Client: The target is a DUF4160 domain-containing protein from Hyphomicrobiales: MPTIFEWKGWKFLFFSLDRGEPPHVHVRKDRKELKLWLDPVRVAYNRRVPDHEVNAIVDVVNEHQKEFVDAWNRYFG

The starting binder is a nanobody, numbered sequentially rather than by an antibody scheme: QLQLVESGGGLVQAGGSMRLSCAASRNITDYVVGWHRQAPGKQRELVAKIEYEYSYYADSVKGRFTISRDNTKNTVYLQMNSLKVEDTAVYYCAAEKFLSDPLYWGQGTQVTVSS

Computed backbone of the complex, before any changes:
Amino acid sequence: MPTIFEWKGWKFLFFSLDRGEPPHVHVRKDRKELKLWLDPVRVAYNRRVPDHEVNAIVDVVNEHQKEFVDAWNRYFG
Amino acid sequence: QLQLVESGGGLVQAGGSMRLSCAASRNITDYVVGWHRQAPGKQRELVAKIEYEYSYYADSVKGRFTISRDNTKNTVYLQMNSLKVEDTAVYYCAAEKFLSDPLYWGQGTQVTVSS
Repeated sequence: MPTIFEWKGWKFLFFSLDRGEPPHVHVRKDRKELKLWLDPVRVAYNRRVPDHEVNAIVDVVNEHQKEFVDAWNRYFG
Repeated sequence: QLQLVESGGGLVQAGGSMRLSCAASRNITDYVVGWHRQAPGKQRELVAKIEYEYSYYADSVKGRFTISRDNTKNTVYLQMNSLKVEDTAVYYCAAEKFLSDPLYWGQGTQVTVSS
């Protein structure tokens, strides 16, 4: 569904079909995708994202965790 | 235009098993596909979702239901075991690819679990 945040070409977004799952975010760039739970922050799955990029993305998600959970609740709540 | 057709529903005794199928009108390899259900007087709820090779299950069905897909047949399955009366609902298949793409729904298939 919407892109809720953008960082260094990575798009952070929700899908419509995410409704009913625990809060999480999809992080996509090109053919790379990382799905992260938000409470607590942890990787759900990784598609083609190298470890150093995963670490950087996890840091960004931790820094914005409250904002992303708030966005989830506004969109799905 | 993606069309989704559910099949396999019907009447089953509690403790029994049933497999639902969601046939897609085209290749769905890059789609997120979910099974949802709506019981009488309740809101539609997520049951199971498959993204690539990864699956998610609602707590109420974990260990009893299994979602799978066969991309060569453009079909997603929901294997339902150890069925309970509270699993009685209309089950819907849904698919989504990108944010700008529409969310597609099937027409639903009734599952009725009798005690």

Where do they meet?

Consultant: At target residues F15 to P22, which include a short helix, and at nearby strands bearing R28, E33, K35, Y45 and R47. All structures and binding effects here are computed estimates, untested by experiment.

Client: What do E96→Y and L99→W do in the binder's CDR3?

Consultant: Predicted affinity is far lower, with no reliable pose. E96 normally hydrogen-bonds to the backbone of target S16 and L17, a role tyrosine may not fit, while L99 only grazes the target. Either edit could contribute.

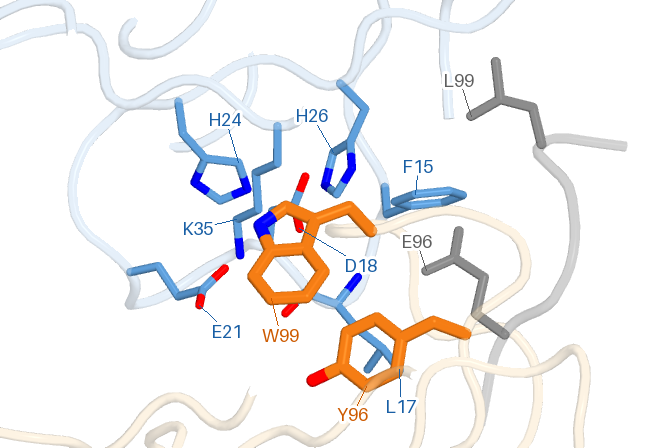
E96→Y and L99→W overlaid on the earlier pose near target F15 and L17, with old side chains gray, new ones orange and target residues blue. Here and below, any dashes link polar atoms that lie close in one sampled model; the text follows the consensus of the predictions, so the two can differ.

Client: And L99→D alone?

Consultant: This variant is predicted to bind more tightly and becomes the running best. Leucine brushes target M1 and T3, and aspartate only M1, so these contacts don't explain the gain.

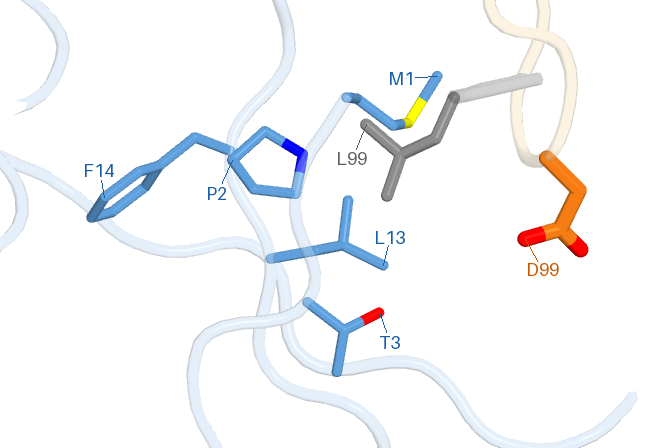
L99→D near target M1 and T3.

Client: What about Y54→I and Y56→H in CDR2, with E96→T?

Consultant: The model finds binding far less likely and cannot place the variant confidently. The tyrosines lie against target Y45, E21 and P22. Smaller replacements may lose that packing, and threonine may fall short of the backbone E96 reaches.

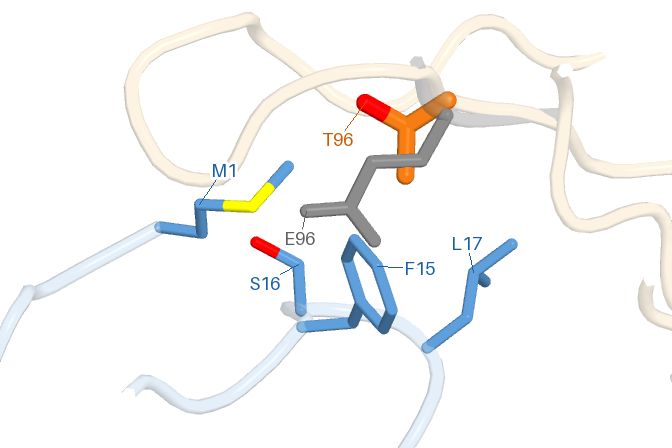
E96→T overlaid on the earlier pose near target S16 and L17.

Client: K49→R and Y52→E in CDR2, with L103→N in CDR3?

Consultant: Predicted affinity falls sharply, leaving the pose uncertain. K49 forms salt bridges with target D18 and E21, and arginine keeps the charge but changes the shape. Glutamate could repel target E33, Y52's hydrogen-bond partner, while asparagine would put a polar group against target L17.

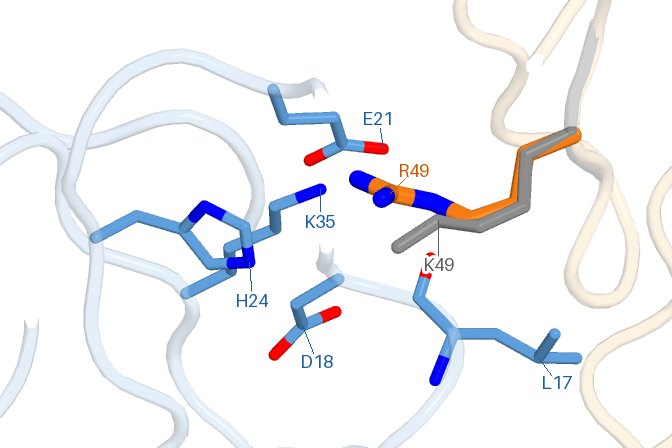
K49→R overlaid on the earlier pose near target D18 and E21.

Client: K49→V, with A94→W in CDR3?

Consultant: Modelled binding is much weaker, without a dependable pose. Both original residues touch target L17. Valine cannot form lysine's salt bridges, and tryptophan may be too large for alanine's space.

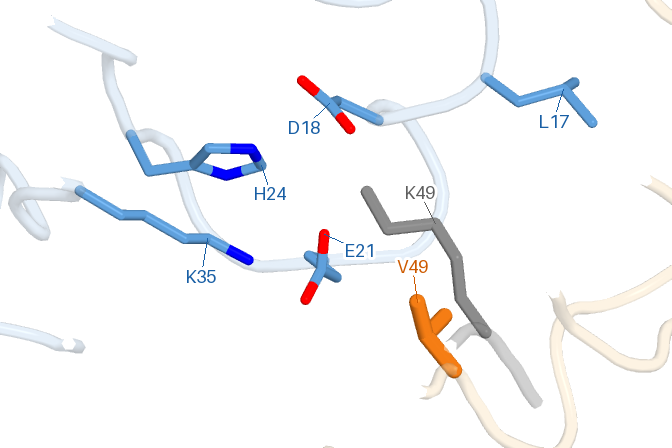
K49→V near target L17, D18 and E21.

Client: How about K49→F with Y52→R?

Consultant: By the model, binding is far less likely, and no clear pose emerges. Phenylalanine offers target D18 and E21 no positive charge, and arginine might repel target R47, where Y52 rests.

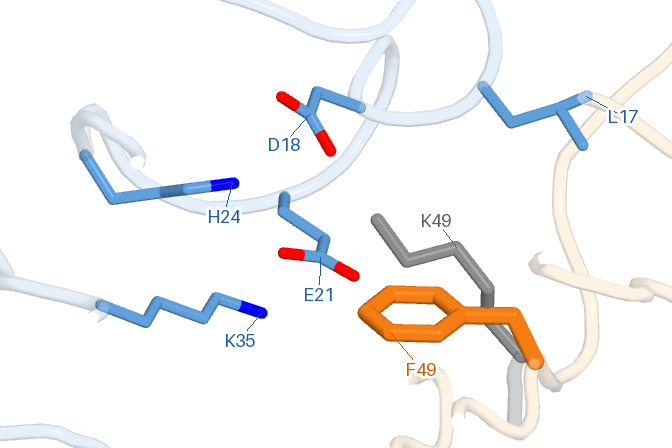
K49→F overlaid on the earlier pose near target D18 and E21.

Client: What does G34→L do in CDR1?

Consultant: It greatly lowers predicted affinity, and the placement becomes unreliable. Glycine only skims target L17, but its lack of a side chain probably leaves the room that L17 needs.

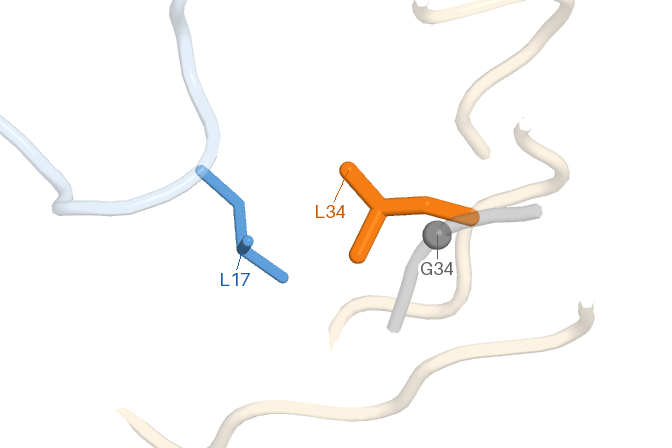
G34→L beside target L17.

Client: V32→I in CDR1, with F98→R and S100→T in CDR3?

Consultant: Predicted affinity is higher, and all three edits carry forward. R98 retains packing against target F15 and adds a salt bridge to E33, a hydrogen bond to Y45 and a backbone hydrogen bond to R28, although binder Y52 loses its bond to R28. I32 still meets target F15 and L17, and T100 still grazes M1. Arginine's polar contacts are a plausible cause, but this variant doesn't isolate them.

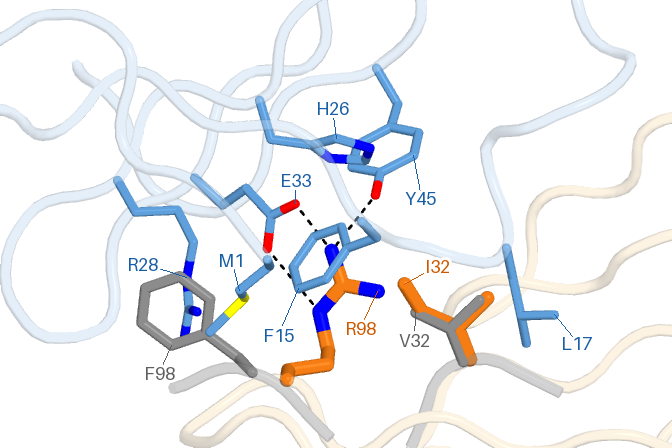
F98→R and V32→I near target F15, L17, R28, E33 and Y45.

Client: And Y54→I by itself?

Consultant: It is predicted to bind much more weakly. Both side chains touch target Y45, so no lost partner explains it. A broad aromatic ring may suit that surface better than a branched chain.

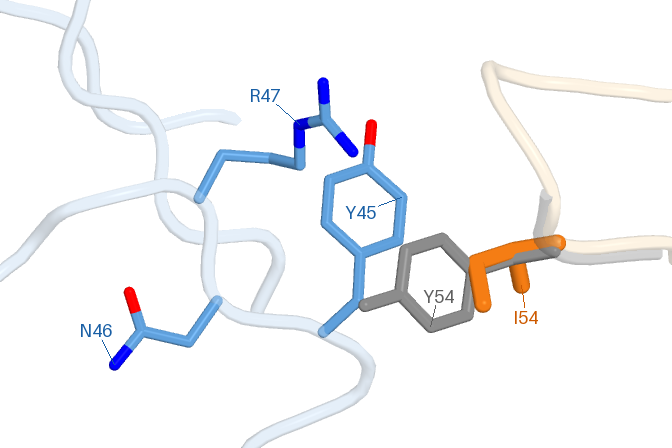
Y54→I near target Y45 and R47.

Client: A95→M and E96→L in CDR3?

Consultant: Computed affinity drops steeply. L96 touches target L17 but cannot reproduce glutamate's hydrogen bonds, and M95 makes no lasting contact. Binder R98 also loses its bonds to target R28 and Y45, suggesting a disturbance along the loop.

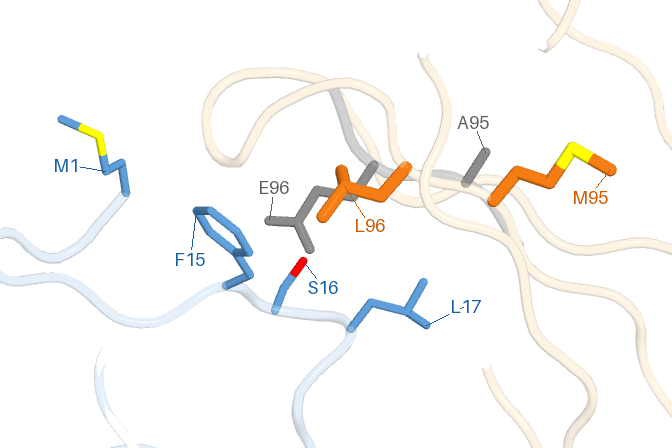
A95→M and E96→L near target S16 and L17.

Client: D101→G and P102→A, also in CDR3?

Consultant: Predicted affinity is far higher, making this the running best. Neither original residue steadily touches the target, and G101 merely brushes target M1. Binder Y52 gains packing against target E33, while binder R98 loses its bond to Y45 and binder D99 a salt bridge to R28. The contacts don't account for the gain; perhaps the loop settles with less strain.

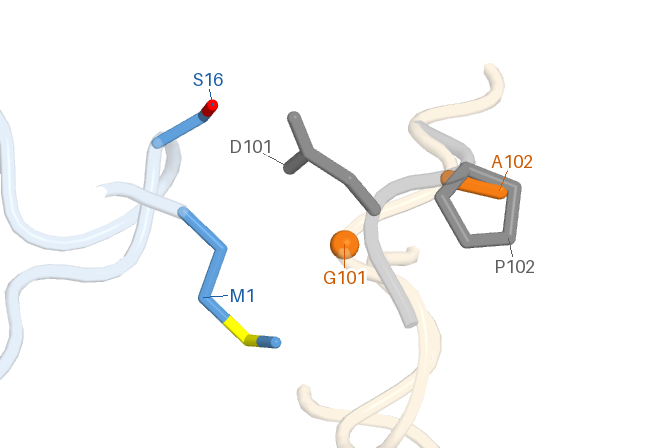
D101→G and P102→A near target M1 and S16.

Client: What happens with E96→Q?

Consultant: Binding is predicted to be weaker. Glutamine keeps the packing and the bonds to the target backbone, even adding a hydrogen bond to S16. That suggests the negative charge itself helps, since a carboxylate accepts hydrogen bonds more strongly than an amide.

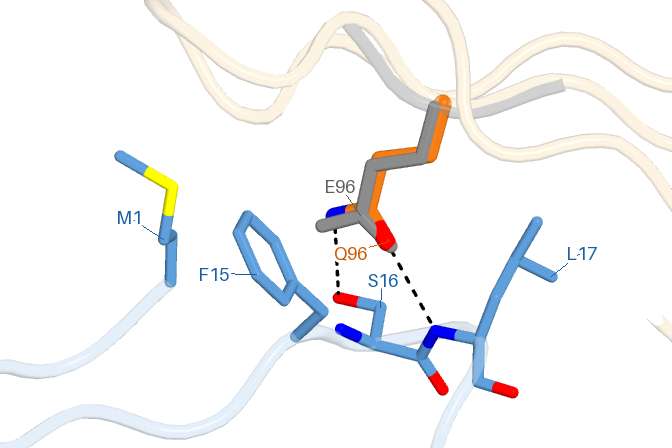
E96→Q near target F15, S16 and L17.

Client: I32→L, with E51→R and Y54→W in CDR2?

Consultant: The variant is far less likely to bind, by the model, and has no trustworthy pose. E51 pairs with target K35, which arginine could repel. The other edits may also upset packing against target L17 and Y45.

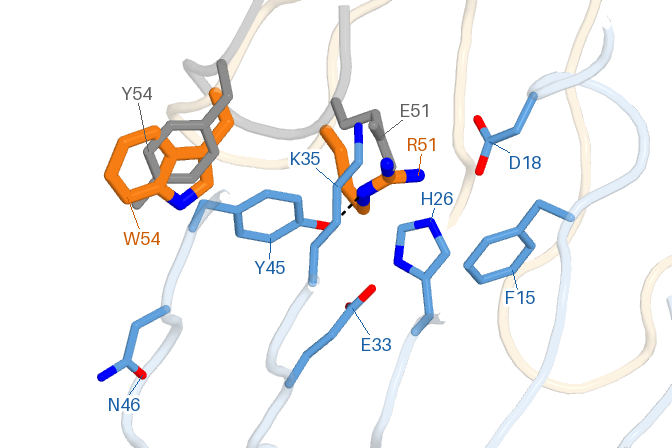
E51→R and Y54→W overlaid on the earlier pose near target K35 and Y45.

Client: G34→T, E51→M and E96→D?

Consultant: Expected affinity is much lower. T34 presses against target L17. M51 meets target H26 and Y45 but gives up the K35 salt bridge and Y45 hydrogen bond. The shorter D96 bonds to the backbone of target S16 but no longer L17. The added packing apparently cannot offset the losses.

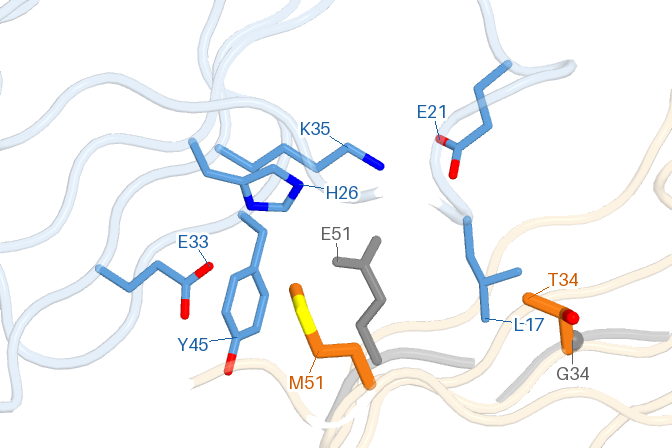
E51→M and G34→T near target L17, H26, K35 and Y45.

Client: E96→Q together with R98→F?

Consultant: Predicted affinity is lower. F98 lies against target F15 and R28 without arginine's salt bridge to E33. Since E96→Q is unfavorable alone, phenylalanine's share is unclear.

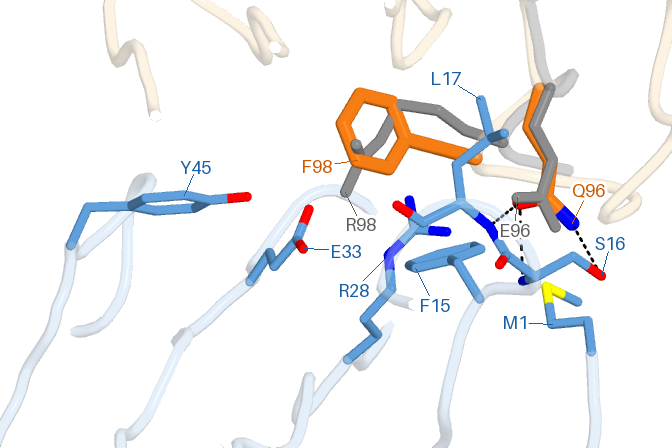
E96→Q and R98→F near target S16, R28 and E33.

Client: K49→Y, R98→F and L103→M?

Consultant: Modelled binding weakens greatly, and the pose is unresolved. The edits remove the charges that pair with target D18, E21 and E33, and alter a neighbor of target L17. The lost salt bridges are a likely factor.

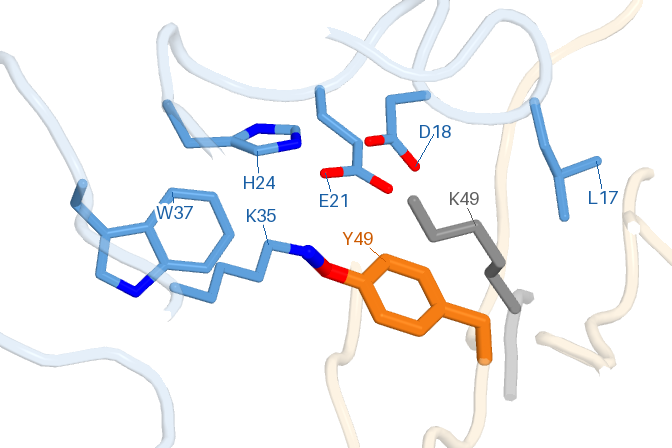
K49→Y overlaid on the earlier pose near target D18 and E21.

Client: How does Y52→Q fare?

Consultant: It is predicted to bind more weakly. Tyrosine spans target E33, Y45 and R47 and hydrogen-bonds to E33. Glutamine touches and bonds to R47 only, probably covering too little of the patch.

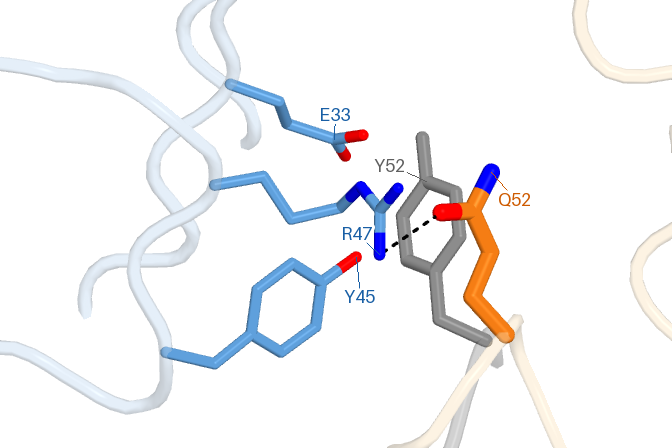
Y52→Q near target E33, Y45 and R47.

Client: And E51→Y with E96→D?

Consultant: Predicted affinity is far lower, with no convincing placement. Tyrosine cannot form the salt bridge to target K35, and aspartate may again be too short to reach the backbone of target L17.

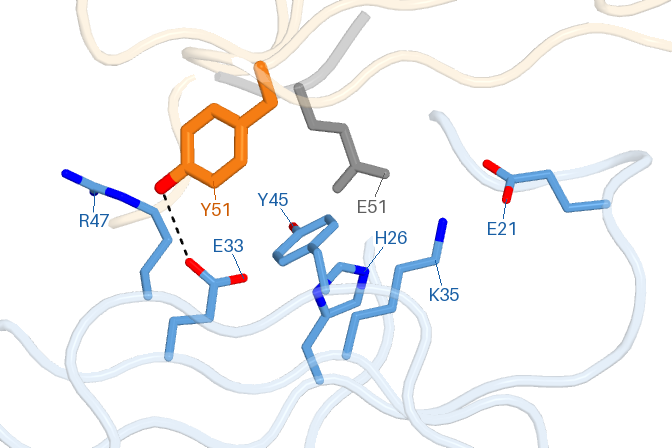
E51→Y overlaid on the earlier pose near target K35 and Y45.

Client: Which design comes out best overall?

Consultant: The one carrying V32→I, F98→R, L99→D, S100→T, D101→G and P102→A. It has a confidently modelled interface and far higher predicted affinity than the start. Its sequence is: QLQLVESGGGLVQAGGSMRLSCAASRNITDYIVGWHRQAPGKQRELVAKIEYEYSYYADSVKGRFTISRDNTKNTVYLQMNSLKVEDTAVYYCAAEKRDTGALYWGQGTQVTVSS

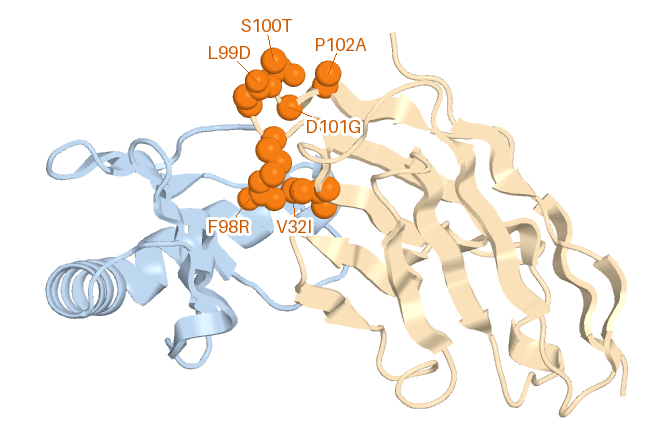
The final complex, with the target pale blue, the binder pale orange and side chains that differ from the start as orange spheres.

Client: So what does this target want from a binder?

Consultant: The predictions favor a snug nonpolar seat for target L17, lined by binder I32, A94 and L103, with G34 leaving room. Beside it, they favor glutamate at binder position 96, apparently for both its reach and its charge.

They also favor matched charges: binder K49 with target D18 and E21, binder E51 with target K35, and binder R98 with target E33, though those positions change only alongside others. Tyrosines at binder positions 52 and 54 suit the surface around target Y45 and R47. At the edge of the interface, the model prefers binder D99 and the G101 and A102 pair, despite their scant contact.

The predictions argue against bulk at binder position 34, shortening or neutralizing E96, removing the paired charges, and trading those tyrosines for smaller, nonaromatic side chains.